Tuning a minibinder for a DUF5615 family PIN-like protein

The target is a DUF5615 family PIN-like protein from Actinomycetota.

Target sequence: MNFLVDECLSPTIAAVLRNAGHDAVHVSVLGMAGQSDDAVMAAARVRNCVVVSADTDFGELLARTNAPLPSVVLYRGREVAPTVLAELLLANLDQFDQALEHGAIVVILDDRIRVRALPLGTDREQG

Starting binder sequence: QSELEQNIIFLGRNLIVLLRILARMMRQGADPEEYREALRRAIRTYRRFLRALAEFAAEEAEEQ

A model of the two together, with the target as the first chain:
Amino acid sequence: MNFLVDECLSPTIAAVLRNAGHDAVHVSVLGMAGQSDDAVMAAARVRNCVVVSADTDFGELLARTNAPLPSVVLYRGREVAPTVLAELLLANLDQFDQALEHGAIVVILDDRIRVRALPLGTDREQG
Amino acid sequence: QSELEQNIIFLGRNLIVLLRILARMMRQGADPEEYREALRRAIRTYRRFLRALAEFAAEEAEEQ
Repeated sequence: MNFLVDECLSPTIAAVLRNAGHDAVHVSVLGMAGQSDDAVMAAARVRNCVVVSADTDFGELLARTNAPLPSVVLYRGREVAPTVLAELLLANLDQFDQALEHGAIVVILDDRIRVRALPLGTDREQG
Repeated sequence: QSELEQNIIFLGRNLIVLLRILARMMRQGADPEEYREALRRAIRTYRRFLRALAEFAAEEAEEQ
């Protein structure tokens, strides 16, 4: 699976994911440090990557644009070392990897995973 | 697979990861503050795991 790790998270996460056999890069390797969330999302679409971030703006962007891709893994738990975050992601990946392939936002909390299919427009219609 | 069952699996897997990290830290003589932080997270995860199991058991009893 292809991952694009956002600037707010450590490049170490991408390294751990690569060592586990995934094609993972951090945005700094692409020269995208300081670029907008829109730019990161566009790059992820072109590269068929899942965005990995802790920034809630990615979820808001998906809701606002009603976009079916890219998929996002959003970490919203308590702060942990980058290696711990990556290992937690890998340990649970089989629970949502097919959802990510079809377009989803996955929110990882301390006590649960929430998986929502993209586009998010159905929730907006009810709210 | 209910949301509660998914949370139980999530918490259980996370606890296993945290315990392995703690074991590694003990073997390597990790910084005491890093060890303490990992331990607190493991304890918190364990408590959440037990709560989720108790909720699951309560739901099973209601269906009987």

All structures and binding changes here are computer predictions, not measurements.

How does the starting binder fare with R13Q+V17F+I21E?

Prediction: It ranks far lower. Originally, three residues on the binder's first helix engage the target: R13 forms a salt bridge with D94, V17 rests against E87 and L88, and I21 meets V84 and E87. The mutant cannot be placed reliably, so no single mutation can be blamed.

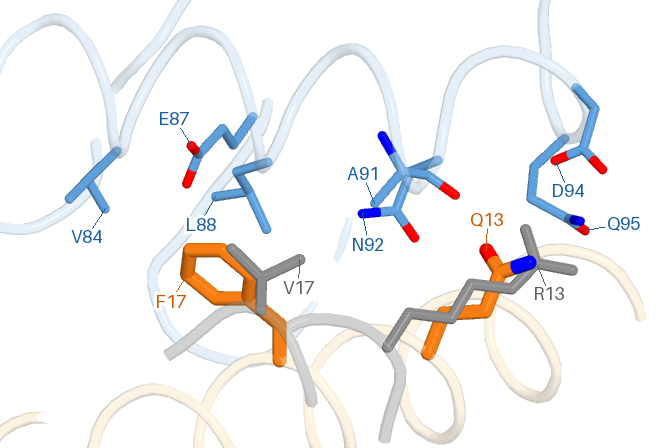
R13Q and V17F near target E87, L88 and D94, with old side chains gray, new ones orange and target residues blue. In every panel, a dashed line is a polar contact in that particular model; a bond that most other predictions lack is treated as absent in the text.

What does L11N do to the starting binder?

Prediction: This candidate ranks far higher and becomes the current lead. Leucine simply lies against target D111, whereas asparagine also hydrogen bonds to its backbone. An amide may suit this polar loop, although several contacts disappear elsewhere and the new bond may not explain the whole gain.

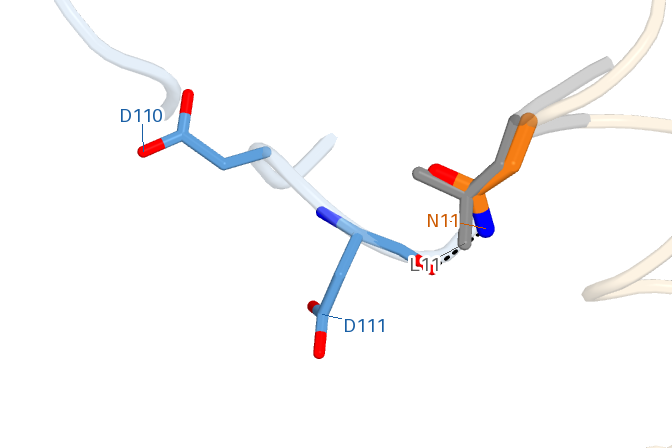
L11N beside target D110 and D111.

What happens when the current lead takes R13N+N14A+R44E?

Prediction: Its rank drops sharply. On the second helix, E44 turns a like-charge encounter with target R78 into a salt bridge. However, N13 gives up the bridge to target D94, and A14 loses the hydrogen bond to target N92 and only grazes L88. The losses presumably outweigh the new pairing.

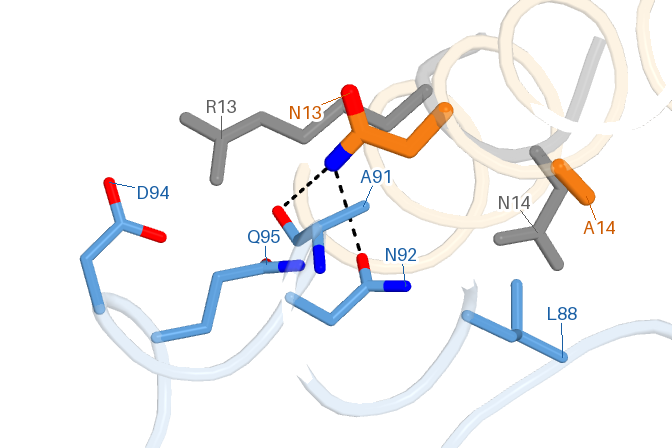
R13N and N14A near target L88, N92 and D94.

How does N7K+N14D+I21V compare?

Prediction: Far lower, with no dependable binding arrangement. In the current lead, N7 skims target D111 and R112, N14 bonds to target N92, and I21 touches target V84. A charge at position 14, next to the target's hydrophobic L88, could be costly, but it is not tested alone.

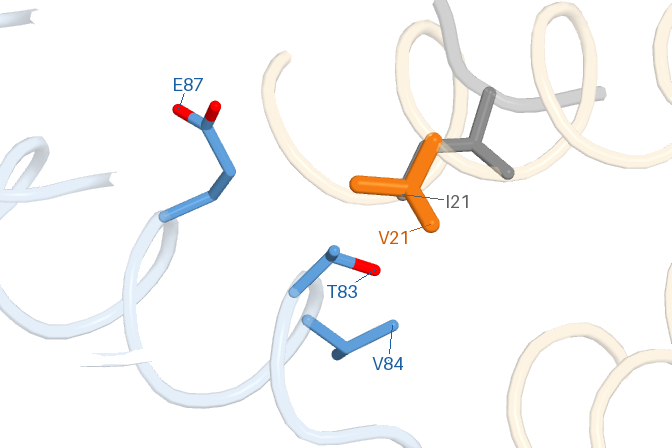
I21V near target V84 and E87.

Where does F10H+R41W land?

Prediction: It also ranks far lower. Binder F10 normally nestles among target N92, I108, D111, R112 and I113, while binder R41 leans on target V80. The mutant's position is uncertain; either the smaller, more polar histidine or the bulky tryptophan could be responsible.

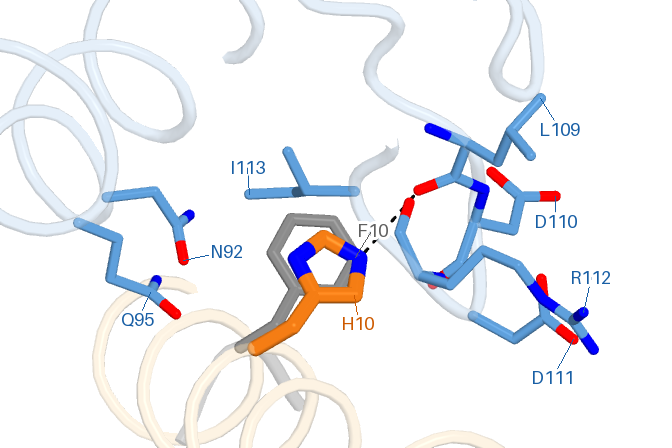
F10H near target N92, R112 and I113.

What comes of I9R+N14R?

Prediction: The candidate falls far below the current lead, and no trustworthy complex emerges. Long, charged arginines replace I9, which touched target Q95, and N14, which sat by target L88 and N92. Crowding at position 14 is one possible cause.

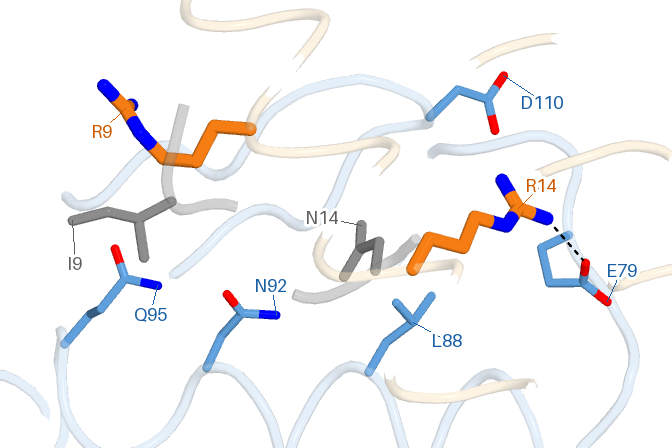
I9R and N14R near target L88, N92 and Q95.

And N7Q+R41K?

Prediction: This pair ranks much lower. Q7 reaches target R112, and K41 keeps target V80 while adding L88 and a salt bridge to D110. Meanwhile binder R48 loses its own bridge to D110, and binder N11 fits less closely against target D111. These exchanges do not clearly explain so large a drop.

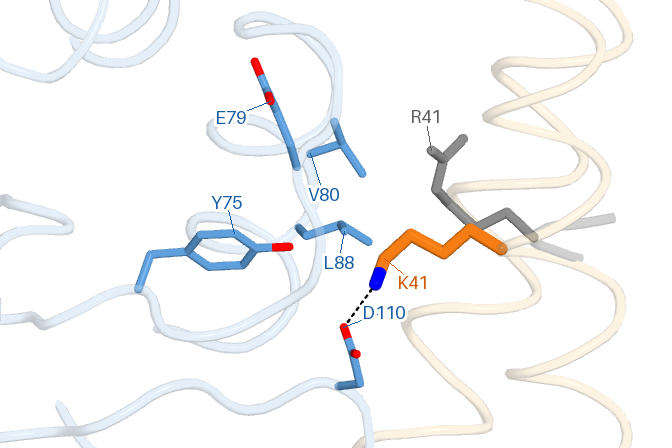
R41K near target V80, L88 and D110.

How does the current lead respond to F10I+R48Q?

Prediction: It ranks far lower. I10 retains target R112 and I113 but loses N92, I108 and D111, suggesting that isoleucine cannot fill the ring's space. Q48, on the second helix, gives up the salt bridge to target D110, though binder R41 takes it over.

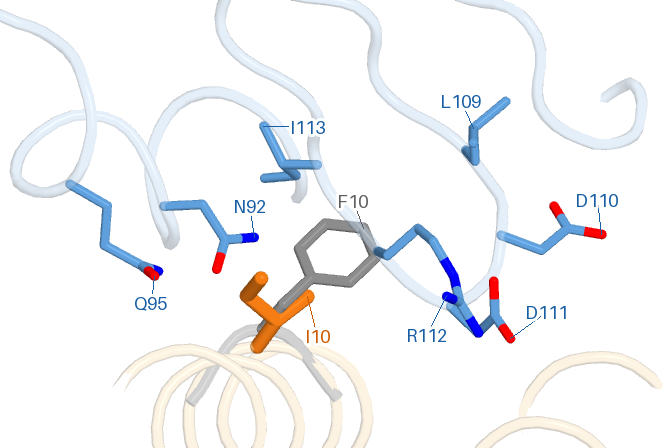
F10I near target N92, D111, R112 and I113.

What is the effect of I9T+I21Q?

Prediction: The candidate ranks higher and is now the current lead, with L11N retained. T9 still touches target Q95, and Q21 still touches target V84. Both mutations make the first helix more polar, but the unchanged partners leave the gain unexplained.

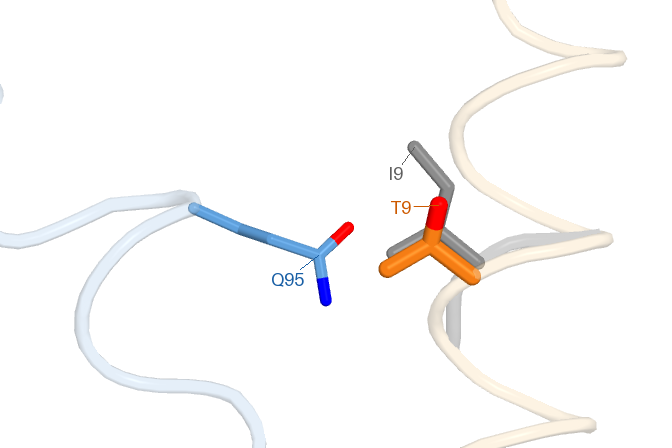
I9T beside target Q95.

Does Q21E change the ranking?

Prediction: Hardly at all, so Q21 stays. Glutamate keeps the contact with target V84 while bringing a negative charge close to target E87. Position 21 appears tolerant, which suggests that E21 was not the main problem in the first candidate.

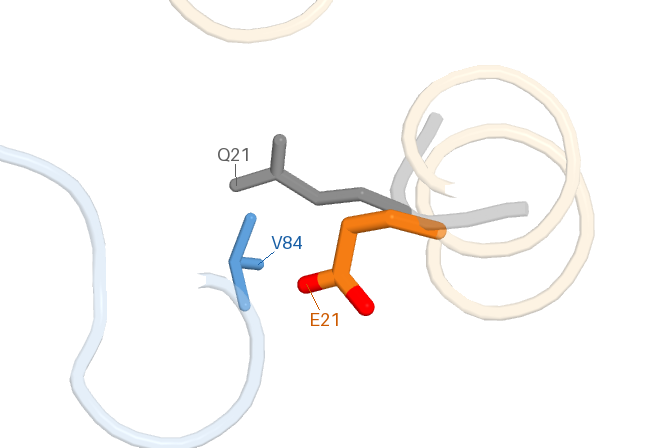
Q21E beside target V84.

What about N14S+Q21N?

Prediction: It ranks about level with the current lead and is not adopted. N21 still meets target V84, while S14 loses the hydrogen bond to target N92 and only brushes it and L88. That bond seems dispensable here, at least with a small polar replacement.

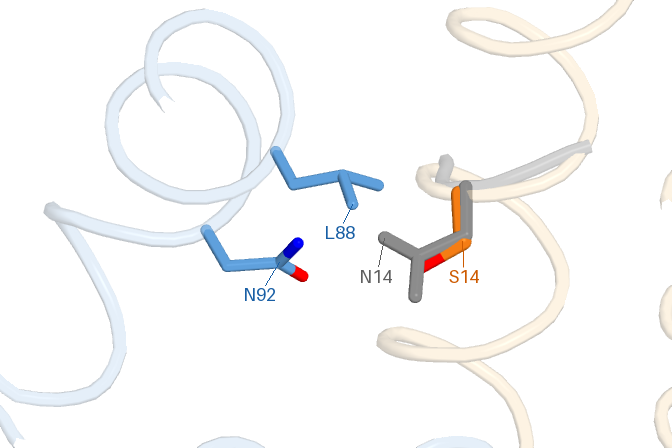
N14S near target L88 and N92.

Where does F10L+R41N+R48I place?

Prediction: Lower than the current lead. Like isoleucine, L10 holds only target R112 and I113. N41 trades a hydrogen bond to the target's E79 backbone and contact with V80 for a bond to R78, and I48 loses target D110. The shrunken footprint at position 10 is a plausible contributor.

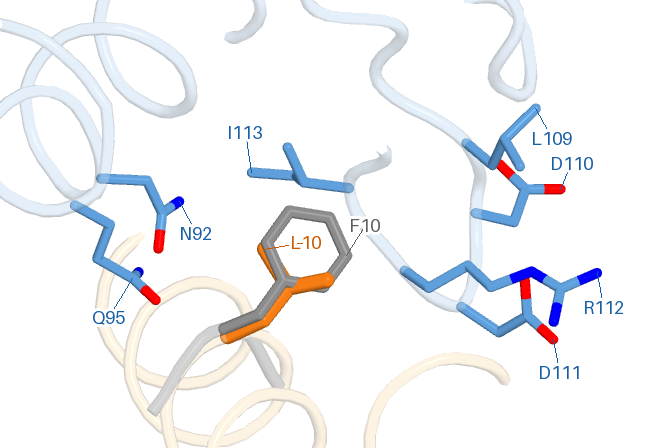
F10L near target N92, L109, R112 and I113.

How does T9H+R48T do?

Prediction: It ranks lower. H9 keeps the contact with target Q95, but the short T48 hardly reaches the target's D110 and D111, where arginine lay against both. Losing length and positive charge by this acidic loop may matter, though histidine could share the blame.

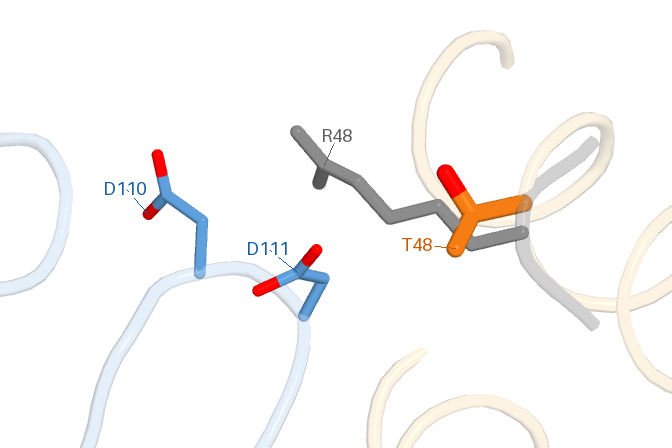
R48T near target D110 and D111.

What follows from R24G?

Prediction: The rank goes down. Binder R24 forms a salt bridge with target E87, and glycine makes no lasting contact. The lost charge pair is a likely cause, and glycine also tends to destabilize helices.

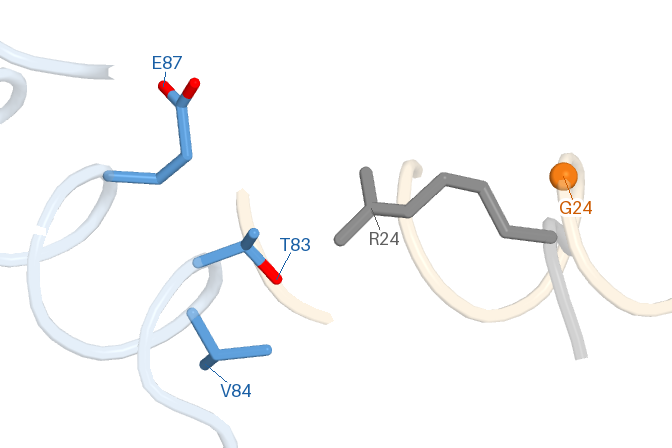
R24G near target V84 and E87.

And from R13Y?

Prediction: This candidate ranks far lower. Tyrosine lies against target A91 and N92, but loses arginine's hydrogen bond to the A91 backbone and its salt bridge to D94. Since the N13 candidate kept that hydrogen bond and still fell, the charge pair may be the key, although other mutations accompanied N13.

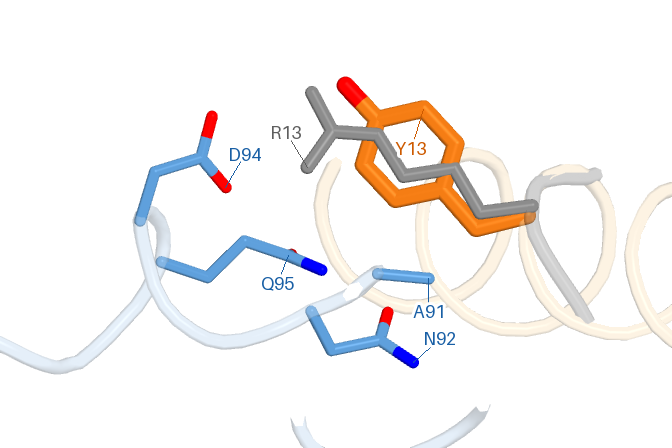
R13Y near target A91, N92 and D94.

How does E3V+F10Y measure up?

Prediction: The rank is essentially unchanged, and the current lead stays. V3 drops the salt bridge to target R112. Y10 keeps most of phenylalanine's neighbors, losing target I108 but hydrogen bonding to the L109 backbone. Either large ring seems to fit, though gains and losses could be cancelling.

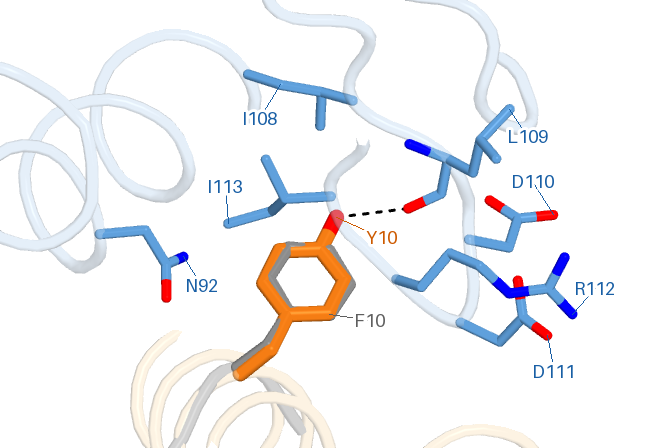
F10Y near target I108, L109, R112 and I113.

What does N11L+Q21H+R41Y bring?

Prediction: It ranks higher and becomes the current lead. L11 gives up the hydrogen bond to the target's D111 backbone but still touches that residue, and H21 stays against target V84. Y41 loses the bond to target E79, but spreads across R78, V80 and D110 and hydrogen bonds to D110. That broader fit may drive the gain, though it is not isolated. Leucine's return suggests that asparagine's earlier advantage depends on the surrounding sequence.

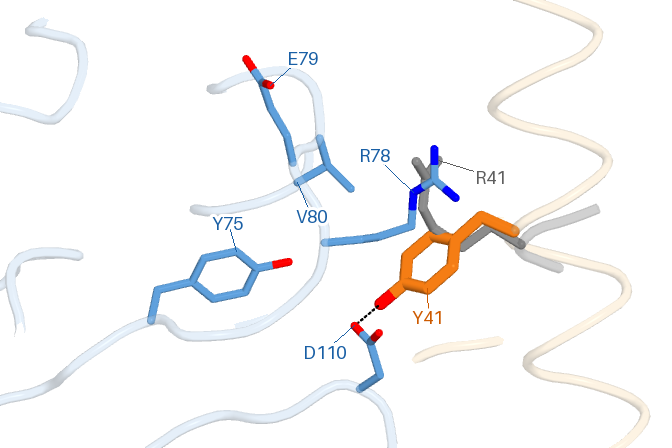
R41Y near target R78, V80 and D110.

This last candidate is the best overall. It differs from the start by I9T+I21H+R41Y, ranks far higher, and has a confidently predicted interface.

Final binder sequence: QSELEQNITFLGRNLIVLLRHLARMMRQGADPEEYREALRYAIRTYRRFLRALAEFAAEEAEEQ

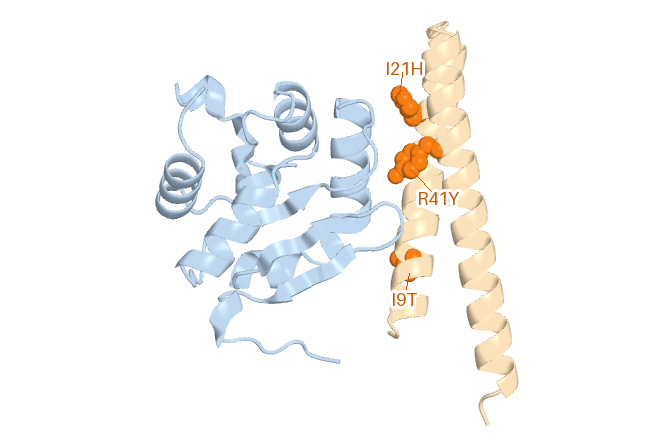
The final complex, with the target pale blue, the binder pale orange and side chains that differ from the start as orange spheres.

For this target, the predictions favor a binder whose first helix carries most of the interface. Position 10 suits phenylalanine or tyrosine against the target's stretch from I108 to I113. Arginines at 13 and 24 pair with target D94 and E87. Asparagine at 14, or apparently serine, fits beside target L88 and N92, with the binder's V17 against L88. Position 21 accepts several polar side chains over target V84, and position 11 can be leucine or asparagine, depending on context. On the second helix, the best design bridges target V80 and D110 with tyrosine at 41 and keeps arginine at 48.

The clearest things to avoid are tyrosine in place of R13 and glycine in place of R24. Smaller side chains at 10, charges at 14 and replacements for R48 also occur only in lower-ranked candidates, though always alongside other mutations.